# Fitting a minibinder to a mixed surface on UPF0102 protein INP51_05890

How do you cover a greasy patch of protein when charges of both signs are scattered through it? Hydrophobic side chains gain from leaving water, whereas charged ones pay for it unless they find a partner. That was the problem posed by a site on our target, the UPF0102 protein INP51_05890 from Lachnospiraceae.

Here is the target: MEAACVNNTQKGRAQEERACNYLRGKGYEILNRNFYSRFGEIDIIARQQETIVFIEVKYRENTSAIIPEEAVDYKKRKRIIKTADYYRLKNRIWDDIPCRFDVISMAQEKIIHHANAFGYDGKNLD

And here is the starting design, a minibinder of 93 residues: MKYLKEIEKAFKLLEKKGALTEKSVEKMKGDKSKSEFDLIIELLFEMSVASKNARKLLKAYKKKPKAAQGNPKKDYKVFAELFVEQIKILEKE

The two are predicted to dock like this:
Amino acid sequence: MEAACVNNTQKGRAQEERACNYLRGKGYEILNRNFYSRFGEIDIIARQQETIVFIEVKYRENTSAIIPEEAVDYKKRKRIIKTADYYRLKNRIWDDIPCRFDVISMAQEKIIHHANAFGYDGKNLD
Amino acid sequence: MKYLKEIEKAFKLLEKKGALTEKSVEKMKGDKSKSEFDLIIELLFEMSVASKNARKLLKAYKKKPKAAQGNPKKDYKVFAELFVEQIKILEKE
């Protein structure tokens, strides 16, 4: 087994932990991490006040430039949405509870949190 | 299991529609960490993915007032009733 593969997995977990710490510092409560369905995974599920937030974390090691939410392609967004619907059903989170999809983009030491990065149709929100 | 017959019917309907493979069904049936309620929730989701009409039924329940949805003791009954109704929808398709 390659040491580089283990290091990459450890770096990914470290970046997710860094994103969680950022969110906690902003007053979010972390509800779940790496929530799986047969369609995909959601990196972080959090609560901000009454809103349930489904968060994708993107990290780019080889650039200091943070890429806009378009770095989560349409197909990936649809998988995240299906997985979020499963989470909501399992946890009885209905339409009276607001939900949104965020992207946290990380490049080296920079963090940009794109709140409401896309909607339930998978399209960018204004 | 209280809903064993309904669970088996849901698996058959989902396999017939091509929504679940034999491997997926075996994995779901063999997962000892999941309660009957967990399995019903998974099958509710799968039927909602496989059928627009089943999905519409789930959306209608999701729009109910919080008092009708949020009672923990009643959640099992609500989901079981929804599950039975989704099976009826898929049988007609």

Nothing here was measured in an experiment; the structures and the effects on binding were all computational predictions.

The helical part of the target site held Lys82, Asp85, Tyr86, Leu89 and Lys90, and its loops supplied, among others, Arg38, Phe39, Arg92, Trp94, Asp95 and Asp96. At each step, a script chose mutations and applied them to the best design so far, which I'll call the incumbent.

## The binder's third, fourth and fifth helices

We begin with Lys66Asn+Asp75Tyr, in the binder's fourth and fifth helices. There was reason to expect that this pair made binding to the target weaker. Each mutation removed a charge, but neither the starting design nor the variant could be placed on the target with confidence, so I can't point to a broken contact.

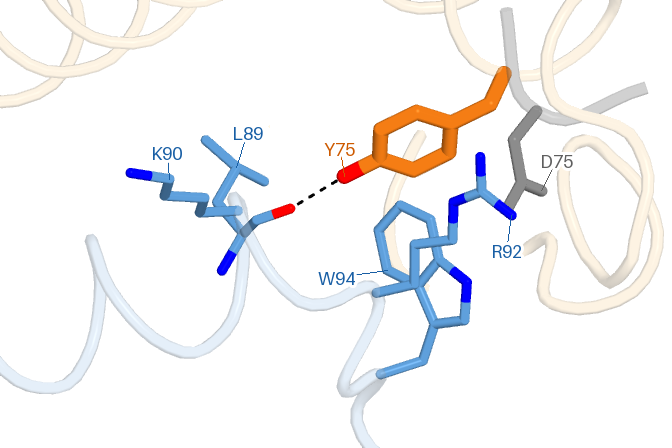
Asp75Tyr, with the old side chain in gray, the new one in orange, and target residues Leu89, Lys90, Arg92 and Trp94 in blue. Throughout, dashed lines are the polar contacts of just the one model drawn; the text goes by what most predictions agree on, which may be fewer bonds.

Step two was Phe45Asp, in the third helix. So, this variant versus the incumbent: the variant was predicted to bind more weakly. Trading an aromatic ring for a small acid may have cost hydrophobic packing, though without a reliable pose that remained an inference.

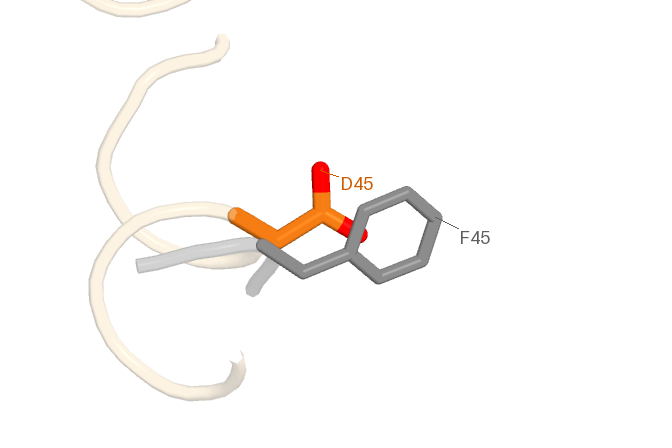
Phe45Asp, with the old binder laid onto the new pose and no target residue near enough to draw.

When Glu46Lys was modeled, one position along the same helix, the complex with the target was destabilized. This mutation reversed a charge, which would hurt if the acid had a positive partner. The geometry was too uncertain to identify one.

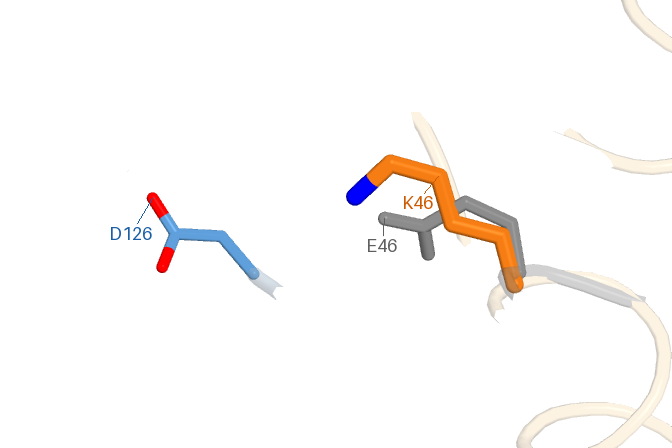
Glu46Lys and target Asp126, with the old binder superimposed on the new pose.

Step four was Glu46Asn+Lys62Arg. Of the two, the incumbent and this variant, the better predicted binder was the incumbent. The third helix's acid had become a shorter, neutral amide, while the fourth helix had exchanged one base for another. With two changes and no dependable pose, I can't divide the blame.

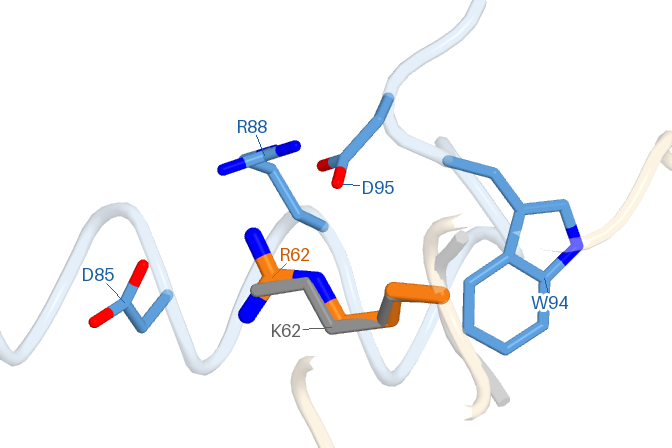
Lys62Arg with target Asp85, Arg88, Trp94 and Asp95.

Next the binder was changed by Glu46His, and what followed for predicted binding was impairment. Histidine offered a polar, mostly neutral ring in place of a negative charge. Again the model settled on no trustworthy arrangement that could explain the result.

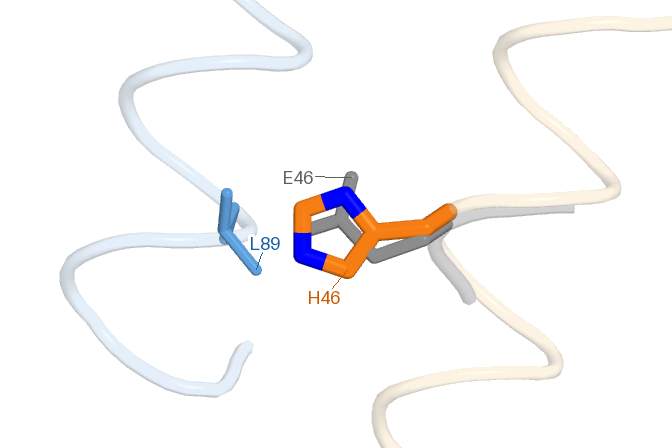
Glu46His and target Leu89, with the old binder overlaid on the new pose.

In step six, the Lys62Ser+Phe79Arg variant was computed to hold the target about as tightly as the incumbent did. The fourth helix lost a positive charge, and the fifth gained one at the expense of an aromatic ring. The effects might have been small or might have cancelled; the pose stayed unresolved, and the pair was not kept.

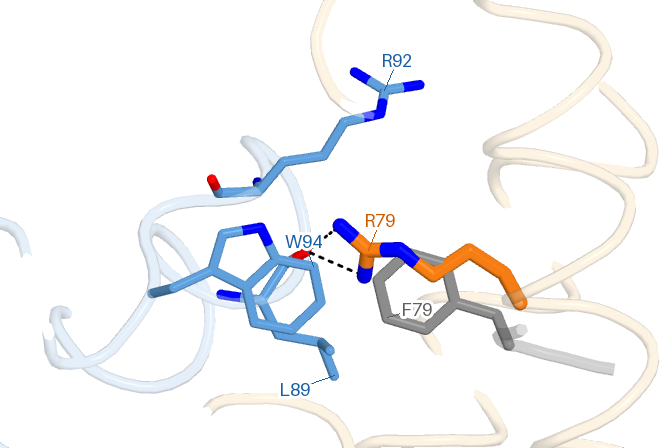
Phe79Arg with target Leu89, Arg92 and Trp94.

Then came Glu46Gln, and there was reason to expect that it weakened binding. Glutamine has nearly the shape of glutamate without the charge. Even with no firm pose, that suggested the charge itself mattered at binder position 46.

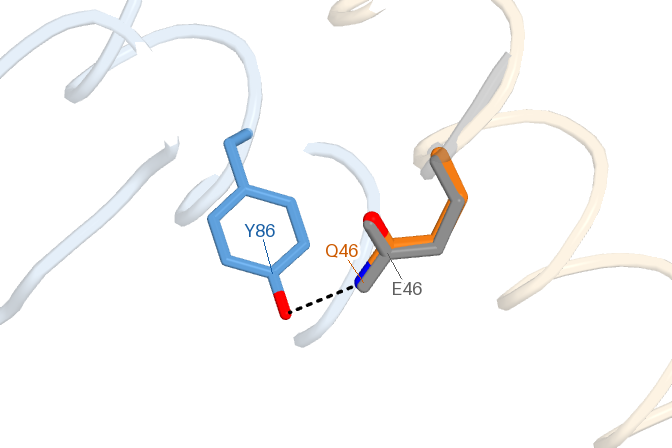
Glu46Gln and target Tyr86, with the old binder laid onto the new pose.

Step eight took Asp75Tyr alone. Set against the incumbent, the variant was the weaker binder in the prediction. Replacing this fifth-helix acid with a bulky ring was therefore unfavorable even without Lys66Asn, although there were no reliable contacts to say why. The starting design remained the incumbent.

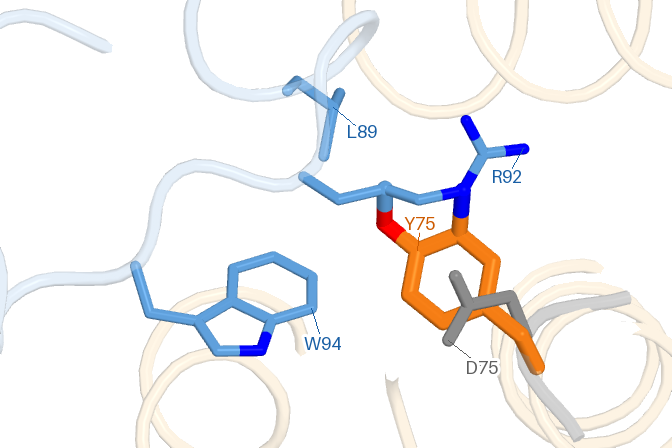
Asp75Tyr with target Leu89, Arg92 and Trp94.

## The target's loops around Arg38 and Asp95

When Phe37Leu+Lys63Ser was modeled, altering the third and fourth helices, the complex was stabilized. This variant became the incumbent, and it had a pose clear enough to read. Binder Leu37 only grazed target Arg92, while binder Ser63 made a hydrogen bond to target Asp95. Perhaps the smaller side chains let the helices settle against the target, but the mutations arrived together, and neither could claim the credit alone.

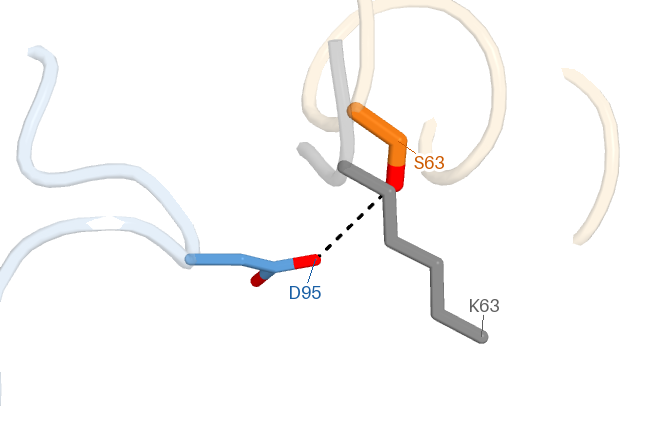
Lys63Ser with target Asp95.

Step ten tried Glu46His on this new background. Between incumbent and variant, the better predicted binder was the incumbent, by a wide margin. Binder Glu46 had lain against target Arg38 and formed a salt bridge with it. With histidine there, the binder could no longer be placed confidently, which suggested that the bridge helped fix its position.

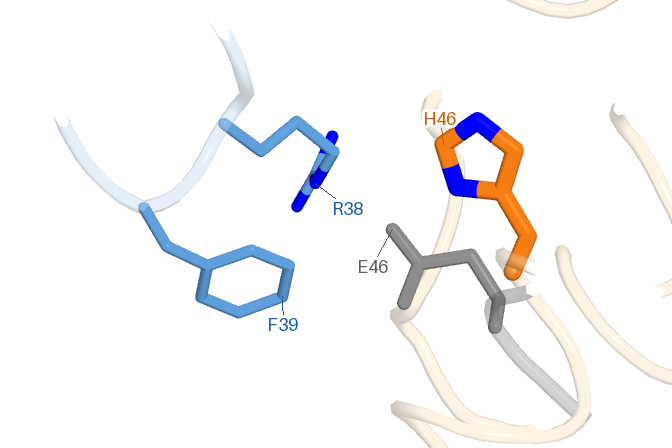
Glu46His with target Arg38 and Phe39.

The incumbent was then changed by Glu46Gln, and what followed was a severe impairment of computed binding. The well-defined pose disappeared again. An amide can hydrogen-bond to an arginine such as target Arg38, but it cannot balance the charge. Every replacement tried at binder position 46 had removed the acid, and that seemed the likeliest common cause of the losses.

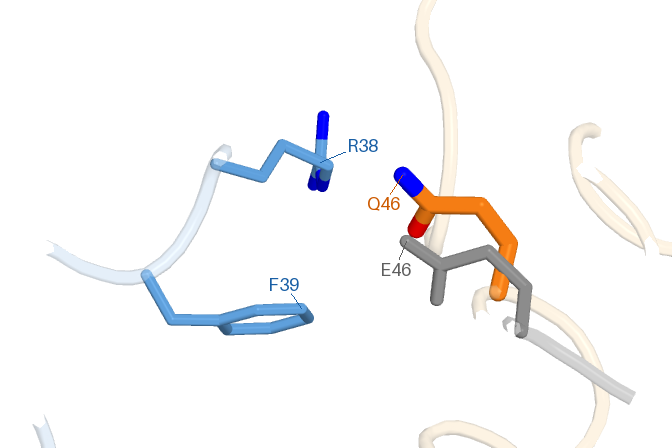
Glu46Gln with target Arg38 and Phe39.

In step twelve, the Ser24Gln variant was predicted to bind more tightly than the incumbent, and it took over. Serine, in the binder's second helix, had made no consistent contact with the target; the longer glutamine just reached target Arg38. Its extra reach may have helped, but so faint a touch hardly explained the gain.

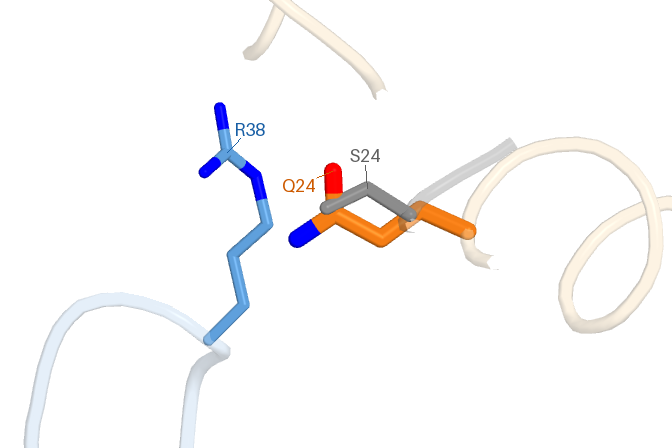
Ser24Gln with target Arg38.

For Lys62Tyr, in the fourth helix, there was reason to expect binding neither much stronger nor much weaker, and the incumbent stayed. Binder Lys62 had rested on target Trp94 and shared a backbone-to-backbone hydrogen bond with target Asp95, but it had also sat near the like charge of target Arg88.

Tyrosine kept the packing and removed that repulsion, while losing the backbone bond. Binder Tyr61 also came off target Trp94, and binder Ser63 lost its bond to target Asp95. Plausibly, the relief and the losses offset each other.

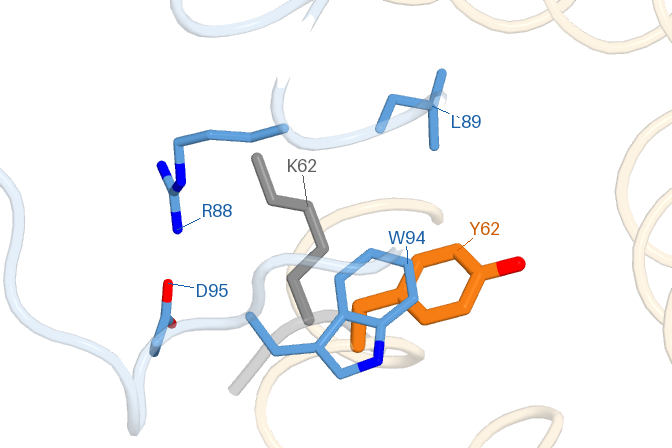
Lys62Tyr with target Arg88, Leu89, Trp94 and Asp95.

## The target's helical face and neighboring Trp94

Step fourteen was Glu42Leu, in the third helix. So, variant versus incumbent: the variant was predicted to bind tighter, and it was carried forward. Both side chains lay against target Tyr86, but leucine could cover that ring without drawing a charge out of water, which was probably the advantage.

The surroundings shifted as well. Binder Ile41 came against target Lys90, and binder Gln69 gained a hydrogen bond to target Trp94, while binder Phe45 lost touch with target Leu89. Notice that two glutamates one helical turn apart had behaved quite differently: one faced an arginine, the other an aromatic ring.

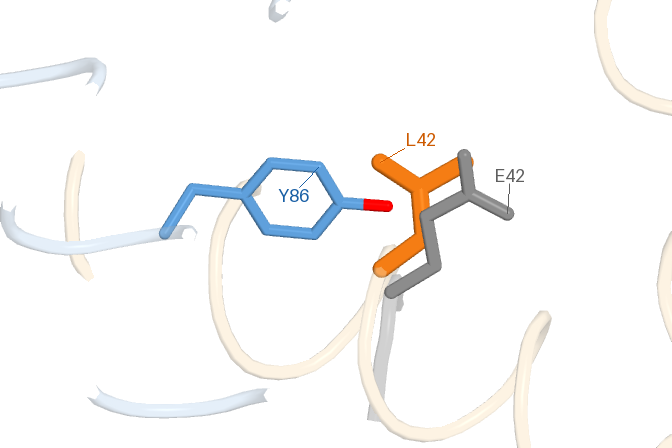
Glu42Leu with target Tyr86.

When Lys62Arg was modeled by itself, the stability of the complex was essentially unaffected, so lysine was retained. Arginine preserved the contacts with target Trp94 and Asp95 and added a salt bridge to target Asp85, yet it remained near the positive target Arg88. Elsewhere, binder Asp75 met target Arg92, and binder Gln69 lost its hydrogen bond to target Trp94. The new bridge may simply have paid for what was given up.

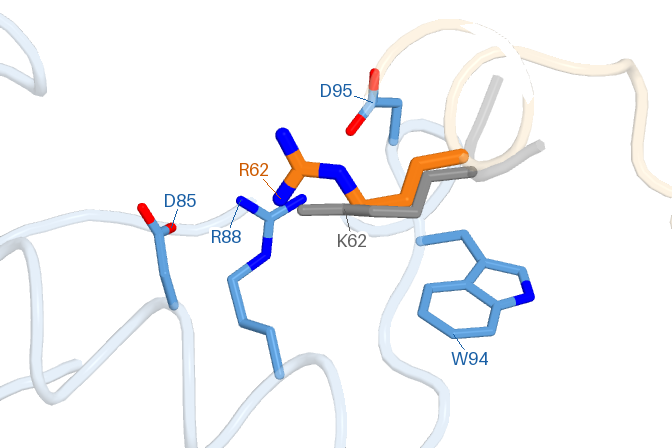
Lys62Arg with target Asp85, Arg88, Trp94 and Asp95.

Step sixteen put Leu42Phe+Phe45Tyr into the third helix. Of the two designs, the incumbent was by far the better predicted binder. Where binder Leu42 had packed against target Tyr86, phenylalanine scarcely brushed it. Binder Phe45 had nestled among target Phe39, Lys82 and Tyr86; tyrosine instead lay against target Phe39, Asp85 and Tyr86, and hydrogen-bonded to the backbone of target Lys82.

My reading is that the added bulk disturbed a close fit, and that a new hydrogen bond could not make up for it. Either mutation, or both, could have been responsible.

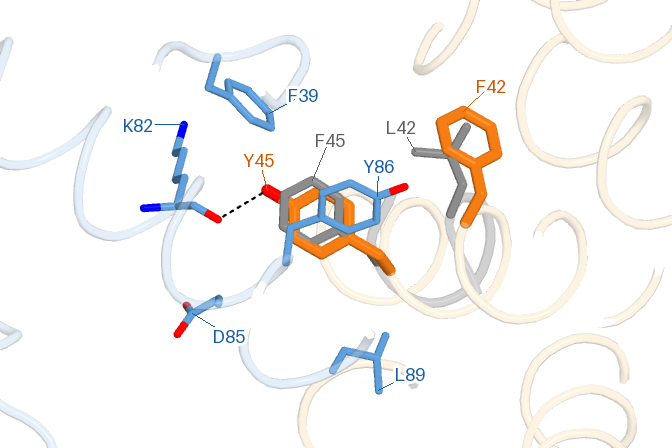
Leu42Phe+Phe45Tyr with target Phe39, Lys82, Asp85, Tyr86 and Leu89.

The binder was next changed by Pro65Leu, in the fourth helix. What followed for predicted binding was enhancement, and the mutation was kept. Proline had made no lasting contact with the target, whereas leucine settled onto target Trp94. Binder Lys66 joined it on that ring and formed a salt bridge with target Asp96.

Meanwhile, binder Tyr61 and Lys62 left the tryptophan, and Lys62 exchanged its backbone bond to target Asp95 for a salt bridge with the same residue. Leucine supplied hydrophobic surface, and removing proline may also have let the helix adjust; this step could not separate those effects.

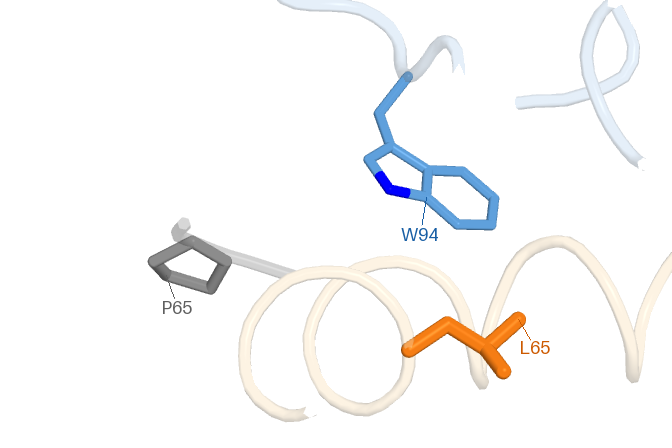
Pro65Leu and target Trp94, with the old binder superimposed on the new pose.

## The interface as a whole

That left Ser24Gln+Phe37Leu+Glu42Leu+Lys63Ser+Pro65Leu as the best design of the series. It was predicted to bind far better than the start, and its interface was modeled with confidence.

Here is its sequence: MKYLKEIEKAFKLLEKKGALTEKQVEKMKGDKSKSELDLIILLLFEMSVASKNARKLLKAYKSKLKAAQGNPKKDYKVFAELFVEQIKILEKE

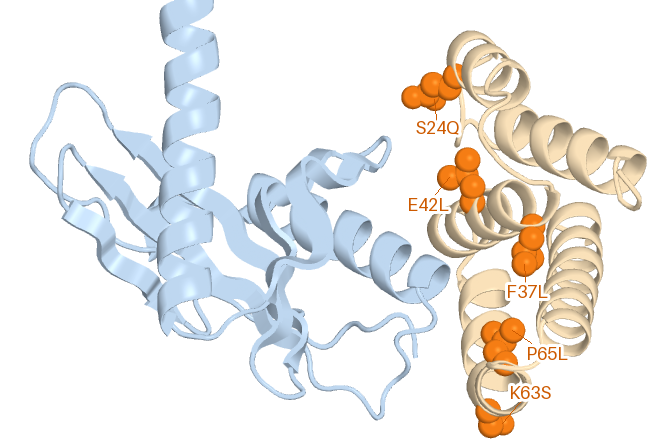
The whole final complex, with the target in pale blue, the binder in pale orange, and side chains that differ from the start as orange spheres.

So what did this target want? The predictions favored a hydrophobic stripe along the binder's third helix: Ile41 against target Leu89 and Lys90, Leu42 against target Tyr86, Phe45 among target Phe39, Lys82, Asp85 and Tyr86, and Val49 against target Phe39. Beside that stripe, they strongly favored glutamate at binder position 46, paired with target Arg38. That arginine was also held by binder Leu20 and the backbone of Ala19.

Around target Trp94, they favored leucine at binder position 65, accompanied by a hydrogen bond from binder Gln69. Complementary charges surrounded that patch, with binder Lys62, Lys66 and Asp75 meeting target Asp95, Asp96 and Arg92, respectively. Binder Phe79 lay on target Leu89 and Arg92, and binder Lys59 on target Asp126, though neither was tested alone. Binder position 62 tolerated tyrosine or arginine when those were tried. The binder's Gln24, Leu37 and Ser63 came from favorable steps but were not among the final contacts, so their roles stayed uncertain.

The predictions disfavored neutralizing or reversing the charge at binder position 46, putting aspartate at 45 or tyrosine at 75, and enlarging 42 and 45 together. What they favored was hydrophobic side chains sized to fit the target's aromatic rings, with charges placed where an opposite charge could meet them.